Scientist: Which surface does our nanobody cover on this nucleotide pyrophosphohydrolase from unclassified Candidatus Saccharibacteria?

The target sequence is: MSDVTDLQKRAMLLRERYNEINDRNGYARWNGQDYTSGLVGDVGDLIKIVMAKENKRSGSDIDDKLRHELGDILWSLFVIAETYNINLEQAFYQTMQELEQRLAA

The starting nanobody is: QVQLVESGGGLVQPGGSLRLSCAASGSLSHHTIMGWYRQAPGEQRESVASMTVTGRTNYADSVKGRFTISRDNAKNTVALQMNSLKPEDTAVYYCHALDQKLRDFGEYWGQGTQVTVSS

In silico complex, binder last:
């Protein structure tokens, strides 16, 4: 089992905790559309953090925010992939192979 | 520091309608579920309706077909249209939000707005 597969399993455990919180509140569990909407927001947060880092704004926690946001984005990608039965590791390798073949032509 | 502010409560006759509204002052992430709870005197607070950011809804059985939740994600607002009101709907109604962004989890409650259904 690859390290990527282990990361995806850990992401799914955390998703189950959020499902439990939503159940206790009588709220709908998130589906693929909801997780994708959340990902768009996370990417918006990421660009703000990157702009702050490139402008060297004060705030000793910018590197921590960057690490946190990238982790959130990766988590979201694993959850979306699992929701639609996509092996994310395989999808990445297939995409890289296709692009490398095009560039070698 | 997010504040939720409800409006639209009041006194109404049985069979009447009210529309509650809730606005967030402050920043909620795209990981936020918003909804409504209610609490009648001497009872536990209960979930009434909720909506995810993409419009997926949940309703308590006691209000299905009579209440409709709607949401404006651009303004971080949520509304509850309450039709065919019954005396049993009398309660303080609370706006509720769960921001489930991983490390920034937040739970927010409004102050409540009284809804009274009485002849």

Colleague: It covers several helices and a connecting loop. The target's loop presents Tyr27 and Trp30, while its helices offer a hydrophobic patch around Tyr18 and Ile21, the acid Asp34, and an acidic cluster of Asp42, Asp45, Glu69 and Asp72. Numbering is sequential along each chain, with no antibody scheme. Every structure and outcome here is computed; nothing is measured.

Scientist: Binder Gly35 grazes target Tyr27, and binder Thr54 rests against target Gln33 and hydrogen-bonds to Asp34. How do you rate G35V+T54I for binding?

Colleague: Harmful, most likely. The mutant has no reliable predicted pose, so contacts cannot explain why. The starting design remains the parent, our best so far.

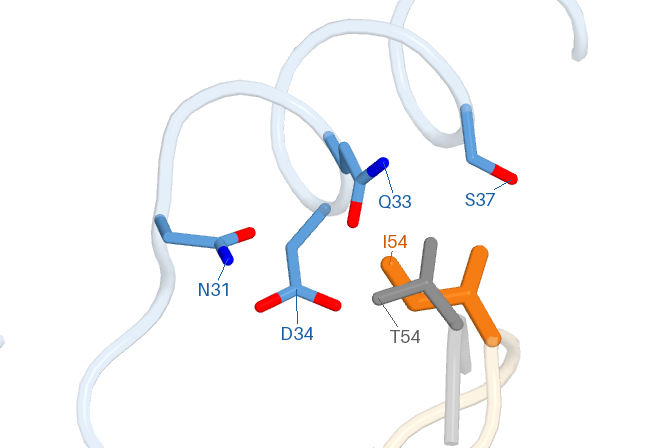
T54I is shown with the old side chain gray, the new one orange, and target Asn31, Gln33, Asp34 and Ser37 blue. In every panel, a dashed line is a polar contact in that particular model; the text follows the consensus of the predictions, so the two can differ.

Scientist: T54V+R56N changes that threonine and binder Arg56, which touches target Asn31, bonds to the Arg29 backbone and salt-bridges Asp34. Good idea or bad?

Colleague: Good idea: predicted affinity rises, and this becomes the parent. Val54 lies against target Gln33 and Asp34, while Asn56 hydrogen-bonds to Asp34 and the Arg29 backbone. The salt bridge seems dispensable, though neither mutation can take sole credit.

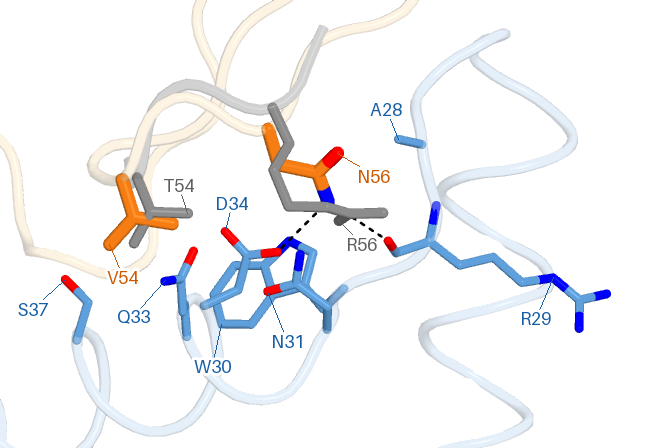
T54V+R56N is shown with target Arg29, Asn31, Gln33 and Asp34.

Scientist: Binder Thr57 only brushes target Ala28, and binder Gly106 has no lasting contact. Does T57H+G106R improve on the parent?

Colleague: Yes, predicted binding improves, and both mutations carry forward. His57 still only brushes the target, Arg106 finds no steady partner, and binder Arg103 loses a salt bridge to target Glu69. The contacts leave this gain unexplained.

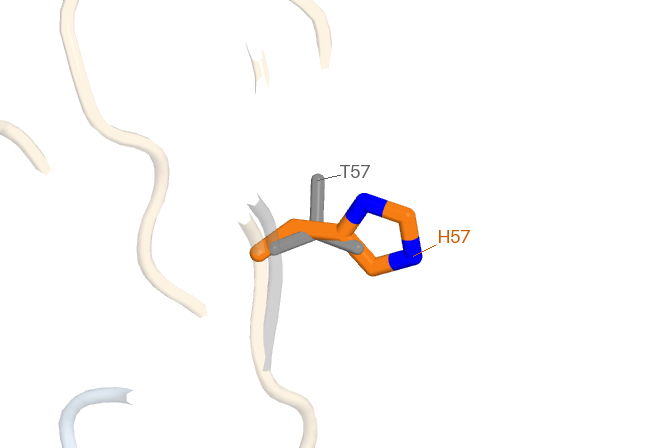
T57H is shown, with no target residue near enough to draw.

Scientist: Binder Ser50 meets target Tyr27, and binder Leu102 meets target Tyr18 and Asp72. How does S50Y+L102M alter recognition?

Colleague: Predicted recognition worsens. Tyr50 keeps the same partner, and Met102 adds target Leu14 and Trp75. Binder Asn58 loses its contact with target Tyr27, however, possibly reflecting crowding beside the loop.

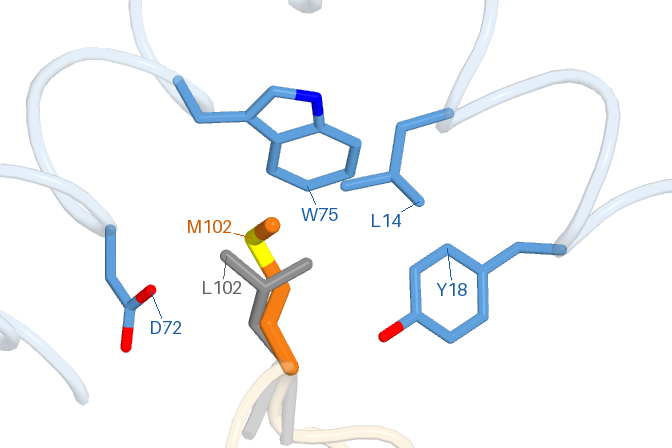
L102M is shown with target Leu14, Tyr18, Asp72 and Trp75.

Scientist: Binder Asn58 bonds to the target's Gly26 backbone and touches Tyr27 and Ala28. Binder Lys101 salt-bridges target Asp42, Asp45 and Glu69. Rate N58T+K101I.

Colleague: Very harmful, most likely. Thr58 preserves the loop contacts, but Ile101 makes only a backbone hydrogen bond to target Tyr18. Leaving the acidic cluster without its positive partner is a plausible cost, though the mutations are not separated.

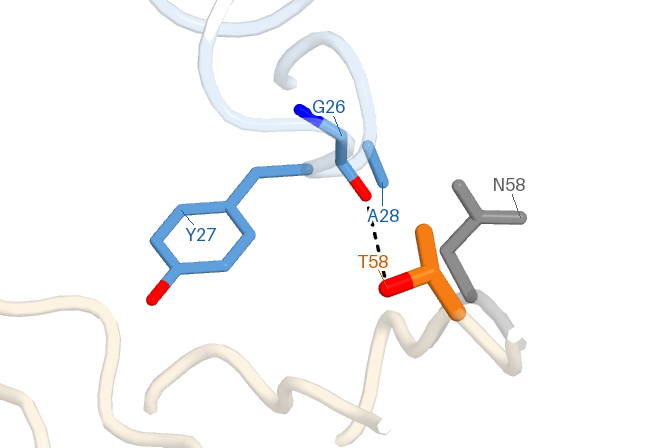
N58T is shown with target Gly26, Tyr27 and Ala28.

Scientist: Binder Val54 sits against target Gln33 and Asp34, and binder Leu98 against target Tyr27. V54E+L98V: good idea or bad?

Colleague: Bad idea; predicted binding drops. Those contacts persist, and Glu54 adds a hydrogen bond to target Ser37. Its charge may repel target Asp34, while the shorter Val98 may cover the tyrosine less well.

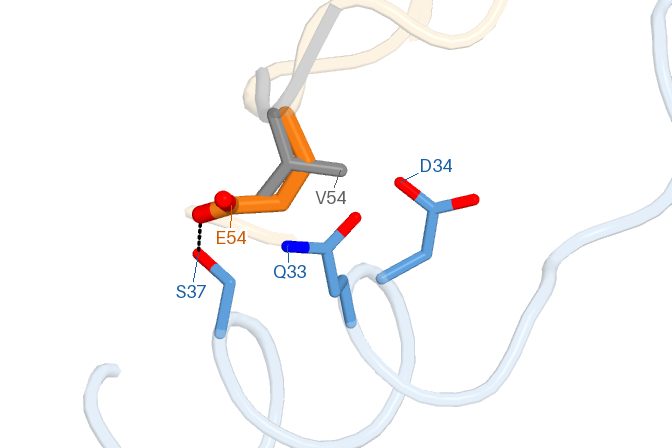
V54E is shown with target Gln33, Asp34 and Ser37.

Scientist: Binder Ile33 touches target Tyr27, and binder Asn56 bonds to target Arg29 and Asp34. Is I33T+N56R better than the parent?

Colleague: No, predicted binding is on a par, so the parent stays. Thr33 still touches the ring, and Arg56 recovers the target Asn31 contact and Asp34 salt bridge. Either asparagine or arginine appears workable there.

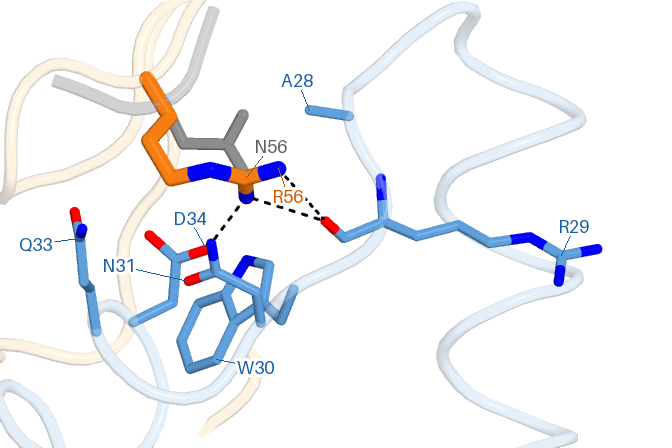
N56R is shown with target Arg29, Asn31 and Asp34.

Scientist: Binder His96 both touches and hydrogen-bonds to target Tyr27, while binder Phe105 leans on target Tyr18. What does H96F+L105-free wording aside, H96F+F105L do to recognition?

Colleague: It worsens in the model. Phe96 touches the ring but cannot hydrogen-bond, and Leu105 has no steady contact. Binder Tyr37 also loses its bonds to target Asn25, and new bonds along the loop apparently fail to compensate.

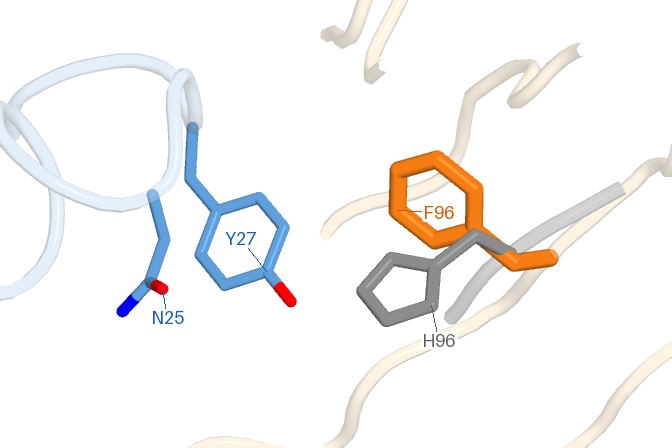
H96F is shown with target Asn25 and Tyr27.

Scientist: Binder Ser50 adjoins target Tyr27, and binder Thr52 nestles against target Asp34 with a hydrogen bond. How do you rate S50I+T52L?

Colleague: Very harmful, most likely. No dependable pose emerges, so I can only suggest that bulkier, nonpolar side chains fit poorly where small hydroxyl-bearing ones sit.

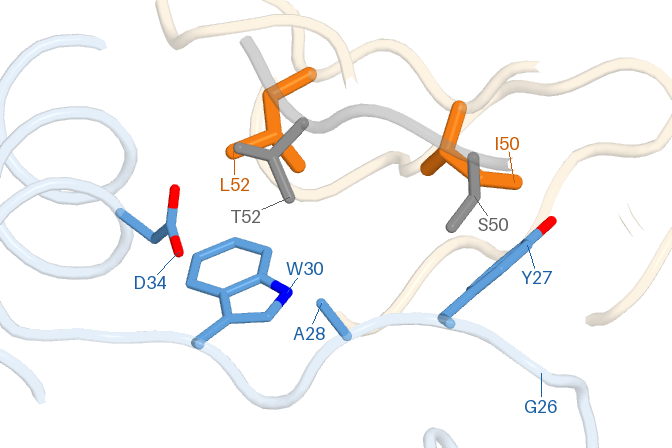
S50I+T52L is shown with target Tyr27, Trp30 and Asp34.

Scientist: Binder Asn56 bonds to target Arg29 and Asp34, and binder Leu98 contacts target Tyr27. Is N56D+L98F a good idea?

Colleague: A bad one; predicted binding drops sharply. Asp56 loses those bonds and puts negative charge beside target Asp34, probably causing repulsion. Phe98 adds target Ile21, but binder Gln100 no longer rests on target Tyr18, so bulk may contribute too.

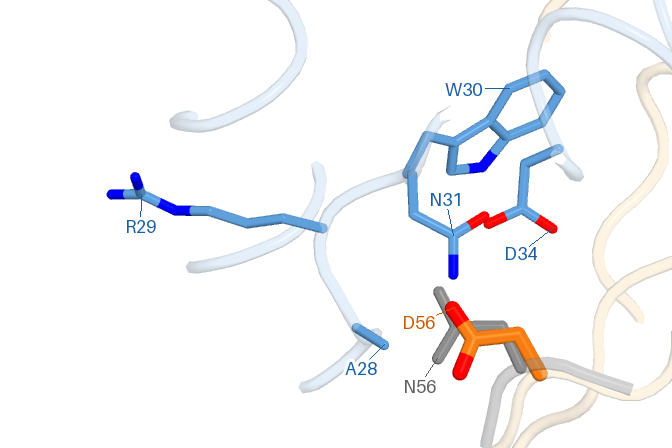
N56D is shown with target Arg29, Asn31 and Asp34.

Scientist: Binder His30 covers target Ser37 and Gly41. Binder Gln100 touches target Tyr18 and hydrogen-bonds to Asn22. Does H30Q+Q100S improve binding?

Colleague: No, predicted binding declines. Gln30 hydrogen-bonds to target Ser37 and keeps Gly41, while Ser100 keeps target Tyr18 but loses Asn22. Giving up a ring and shortening a side chain may leave the helices less well covered.

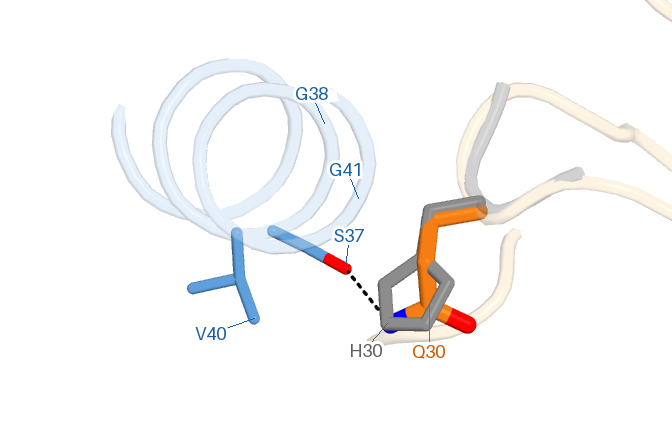
H30Q is shown with target Ser37 and Gly41.

Scientist: Binder Asn56 links target Arg29 and Asp34, and binder Leu102 lies on target Tyr18 and Asp72. How does N56S+L102F alter recognition?

Colleague: Modelled recognition worsens. Ser56 bonds to target Asn31 and Asp34 but misses the Arg29 backbone, and Phe102 makes no lasting contact. The rigid ring may not fit where leucine does.

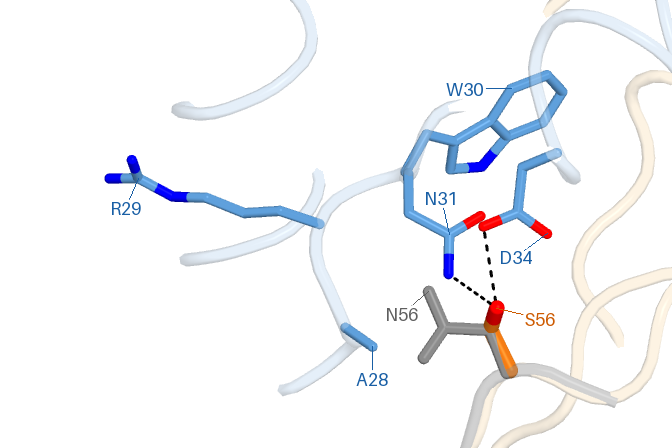
N56S is shown with target Arg29, Asn31 and Asp34.

Scientist: Binder Thr52 hydrogen-bonds to target Asp34, and binder Leu98 rests on target Tyr27. Rate T52N+L98Y.

Colleague: Very harmful, most likely. There is no trustworthy pose to inspect. Both positions may have limited room, which would fit the earlier mutants carrying Leu52 or Phe98.

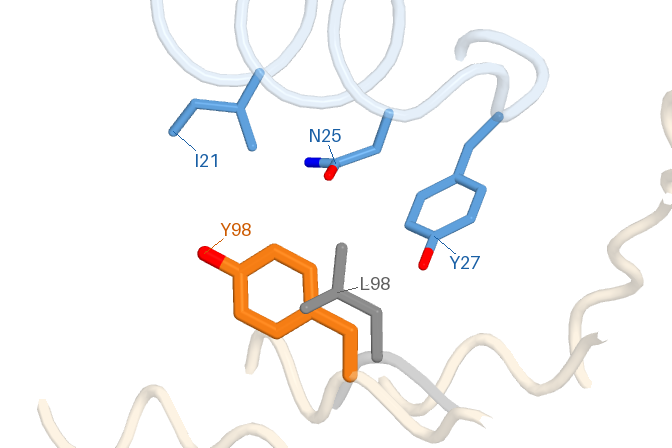
L98Y is shown with target Ile21, Asn25 and Tyr27.

Scientist: Binder Ile33 contacts target Tyr27, and binder Gln100 contacts target Tyr18 and Asn22. I33T+Q100L: good idea or bad?

Colleague: Good idea: computed affinity rises, making this the parent. Thr33 keeps its partner. Leu100 gives up target Asn22 but settles against Tyr18, Ile21 and Trp30, with its backbone bonding to Tyr18. Burying that hydrophobic patch plausibly helps, though neither mutation appears alone.

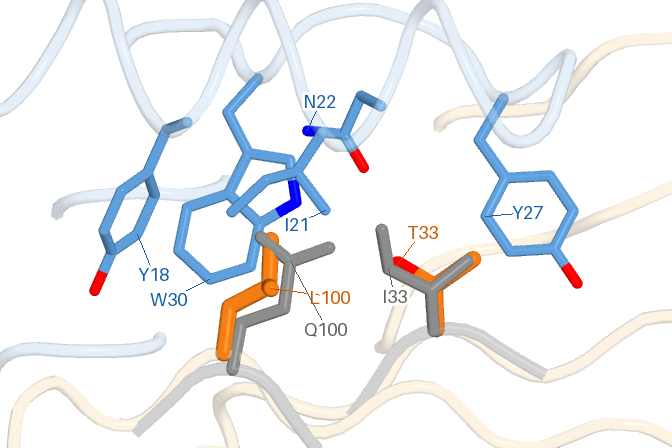
I33T+Q100L is shown with target Tyr18, Ile21, Tyr27 and Trp30.

Scientist: Binder His30 meets target Ser37 and Gly41, and binder Lys101 pairs with the acidic cluster. Does H30S+K101R improve on the new parent?

Colleague: No, expected binding declines. Arg101 keeps the salt bridges, Ser30 bonds only to the target's Ser37 backbone, and binder Leu100 loses its packing against target Tyr18. Preserving charge seems insufficient when the surrounding fit loosens.

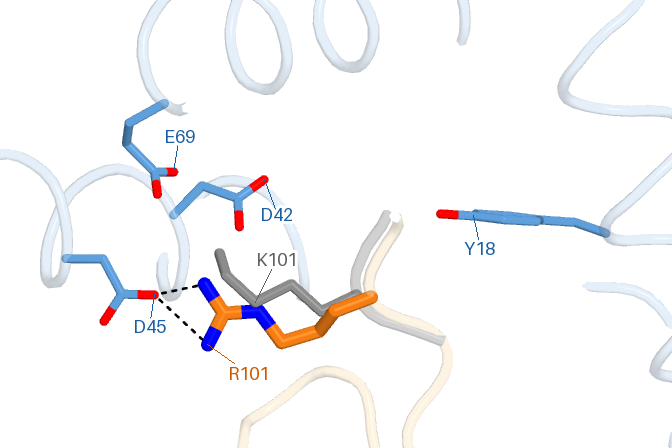
K101R is shown with target Tyr18, Asp42, Asp45 and Glu69.

Scientist: Binder His30 covers target Ser37 and Gly41, and binder Phe105 now touches target Ile21. How does H30Y+F105L affect recognition?

Colleague: Predicted recognition is essentially unchanged, so the parent stays. Tyr30 adds target Val40, and Leu105 keeps target Ile21. Both replacements seem able to supply comparable packing.

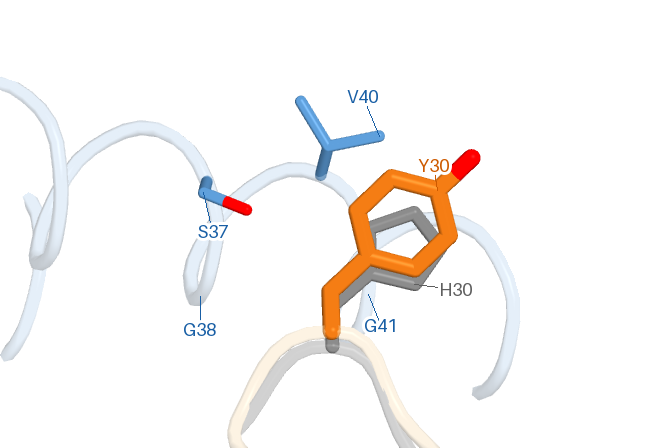
H30Y is shown with target Ser37, Val40 and Gly41.

Scientist: Rate H30Y+D99N, which changes that same histidine and binder Asp99, a residue without steady target contact.

Colleague: Neutral, most likely, and it is not kept. Tyr30 touches target Val40 and Gly41, and its backbone bonds to Ser37. Asn99 stays unengaged, suggesting that charge matters little there.

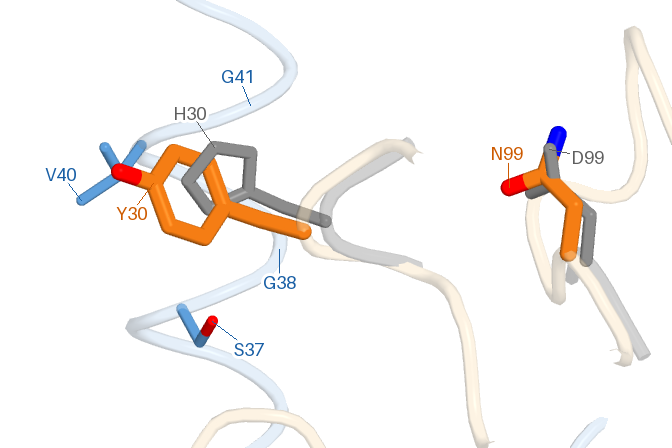
H30Y+D99N is shown with target Ser37, Gly38, Val40 and Gly41.

Scientist: Binder Ser50 touches target Tyr27, and binder Asn56 bonds to target Arg29 and Asp34. S50D+N56S: good idea or bad?

Colleague: Bad idea; modelled binding drops. Asp50 adds a bond to the target's Ala28 backbone, while Ser56 again trades target Arg29 for Asn31. That trade, or stripping water from the new carboxylate, may outweigh the added bond.

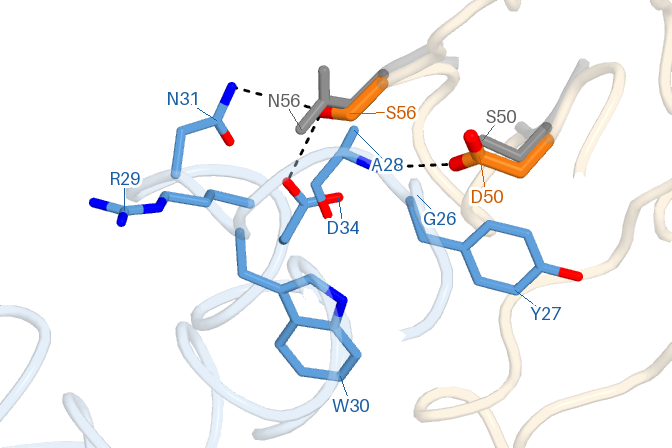
S50D+N56S is shown with target Tyr27, Ala28, Arg29, Asn31 and Asp34.

Scientist: Binder Arg103 touches target His68 and salt-bridges Asp72, while binder Glu107 skims target Asn25. Does R103G+E107D improve binding?

Colleague: No, predicted binding is on a par, and the parent stays. Gly103 only grazes target Tyr18, and Asp107 has no steady partner. This salt bridge appears expendable.

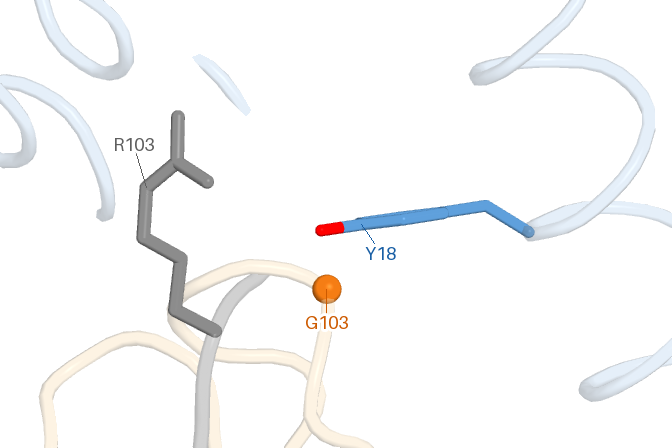
R103G is shown near target Tyr18, with the old binder laid onto the new pose.

Scientist: Which design comes out best overall?

Colleague: The one carrying I33T+T54V+R56N+T57H+Q100L+G106R. Its predicted binding is far better than the starting design's, with moderate confidence in the modelled interface.

Its sequence is: QVQLVESGGGLVQPGGSLRLSCAASGSLSHHTTMGWYRQAPGEQRESVASMTVVGNHNYADSVKGRFTISRDNAKNTVALQMNSLKPEDTAVYYCHALDLKLRDFREYWGQGTQVTVSS

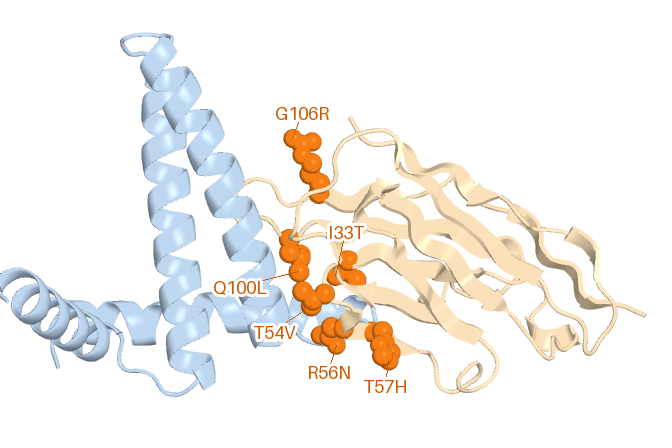
The whole final complex is shown with the target pale blue, the binder pale orange, and side chains that differ from the start as orange spheres.

Scientist: So what does this target want from a binder?

Colleague: In CDR3, the predictions favor leucines at 100 and 102 over the target's hydrophobic patch around Tyr18, with Lys101 between them facing the acidic cluster. Around target Tyr27, they favor the binder's small Ser50, hydrogen-bonding His96 and medium-sized Leu98. Near target Asp34, they favor compact Thr52, uncharged Val54 and a hydrogen-bond donor at 56 long enough to reach the target's Arg29 backbone. Binder position 30 suits a ring, histidine or tyrosine.

Because the mutations come in pairs, these preferences are inferences. The predictions argue against placing acids beside target Asp34, adding bulk at binder positions 50, 52 or 98, and removing the positive charge at 101.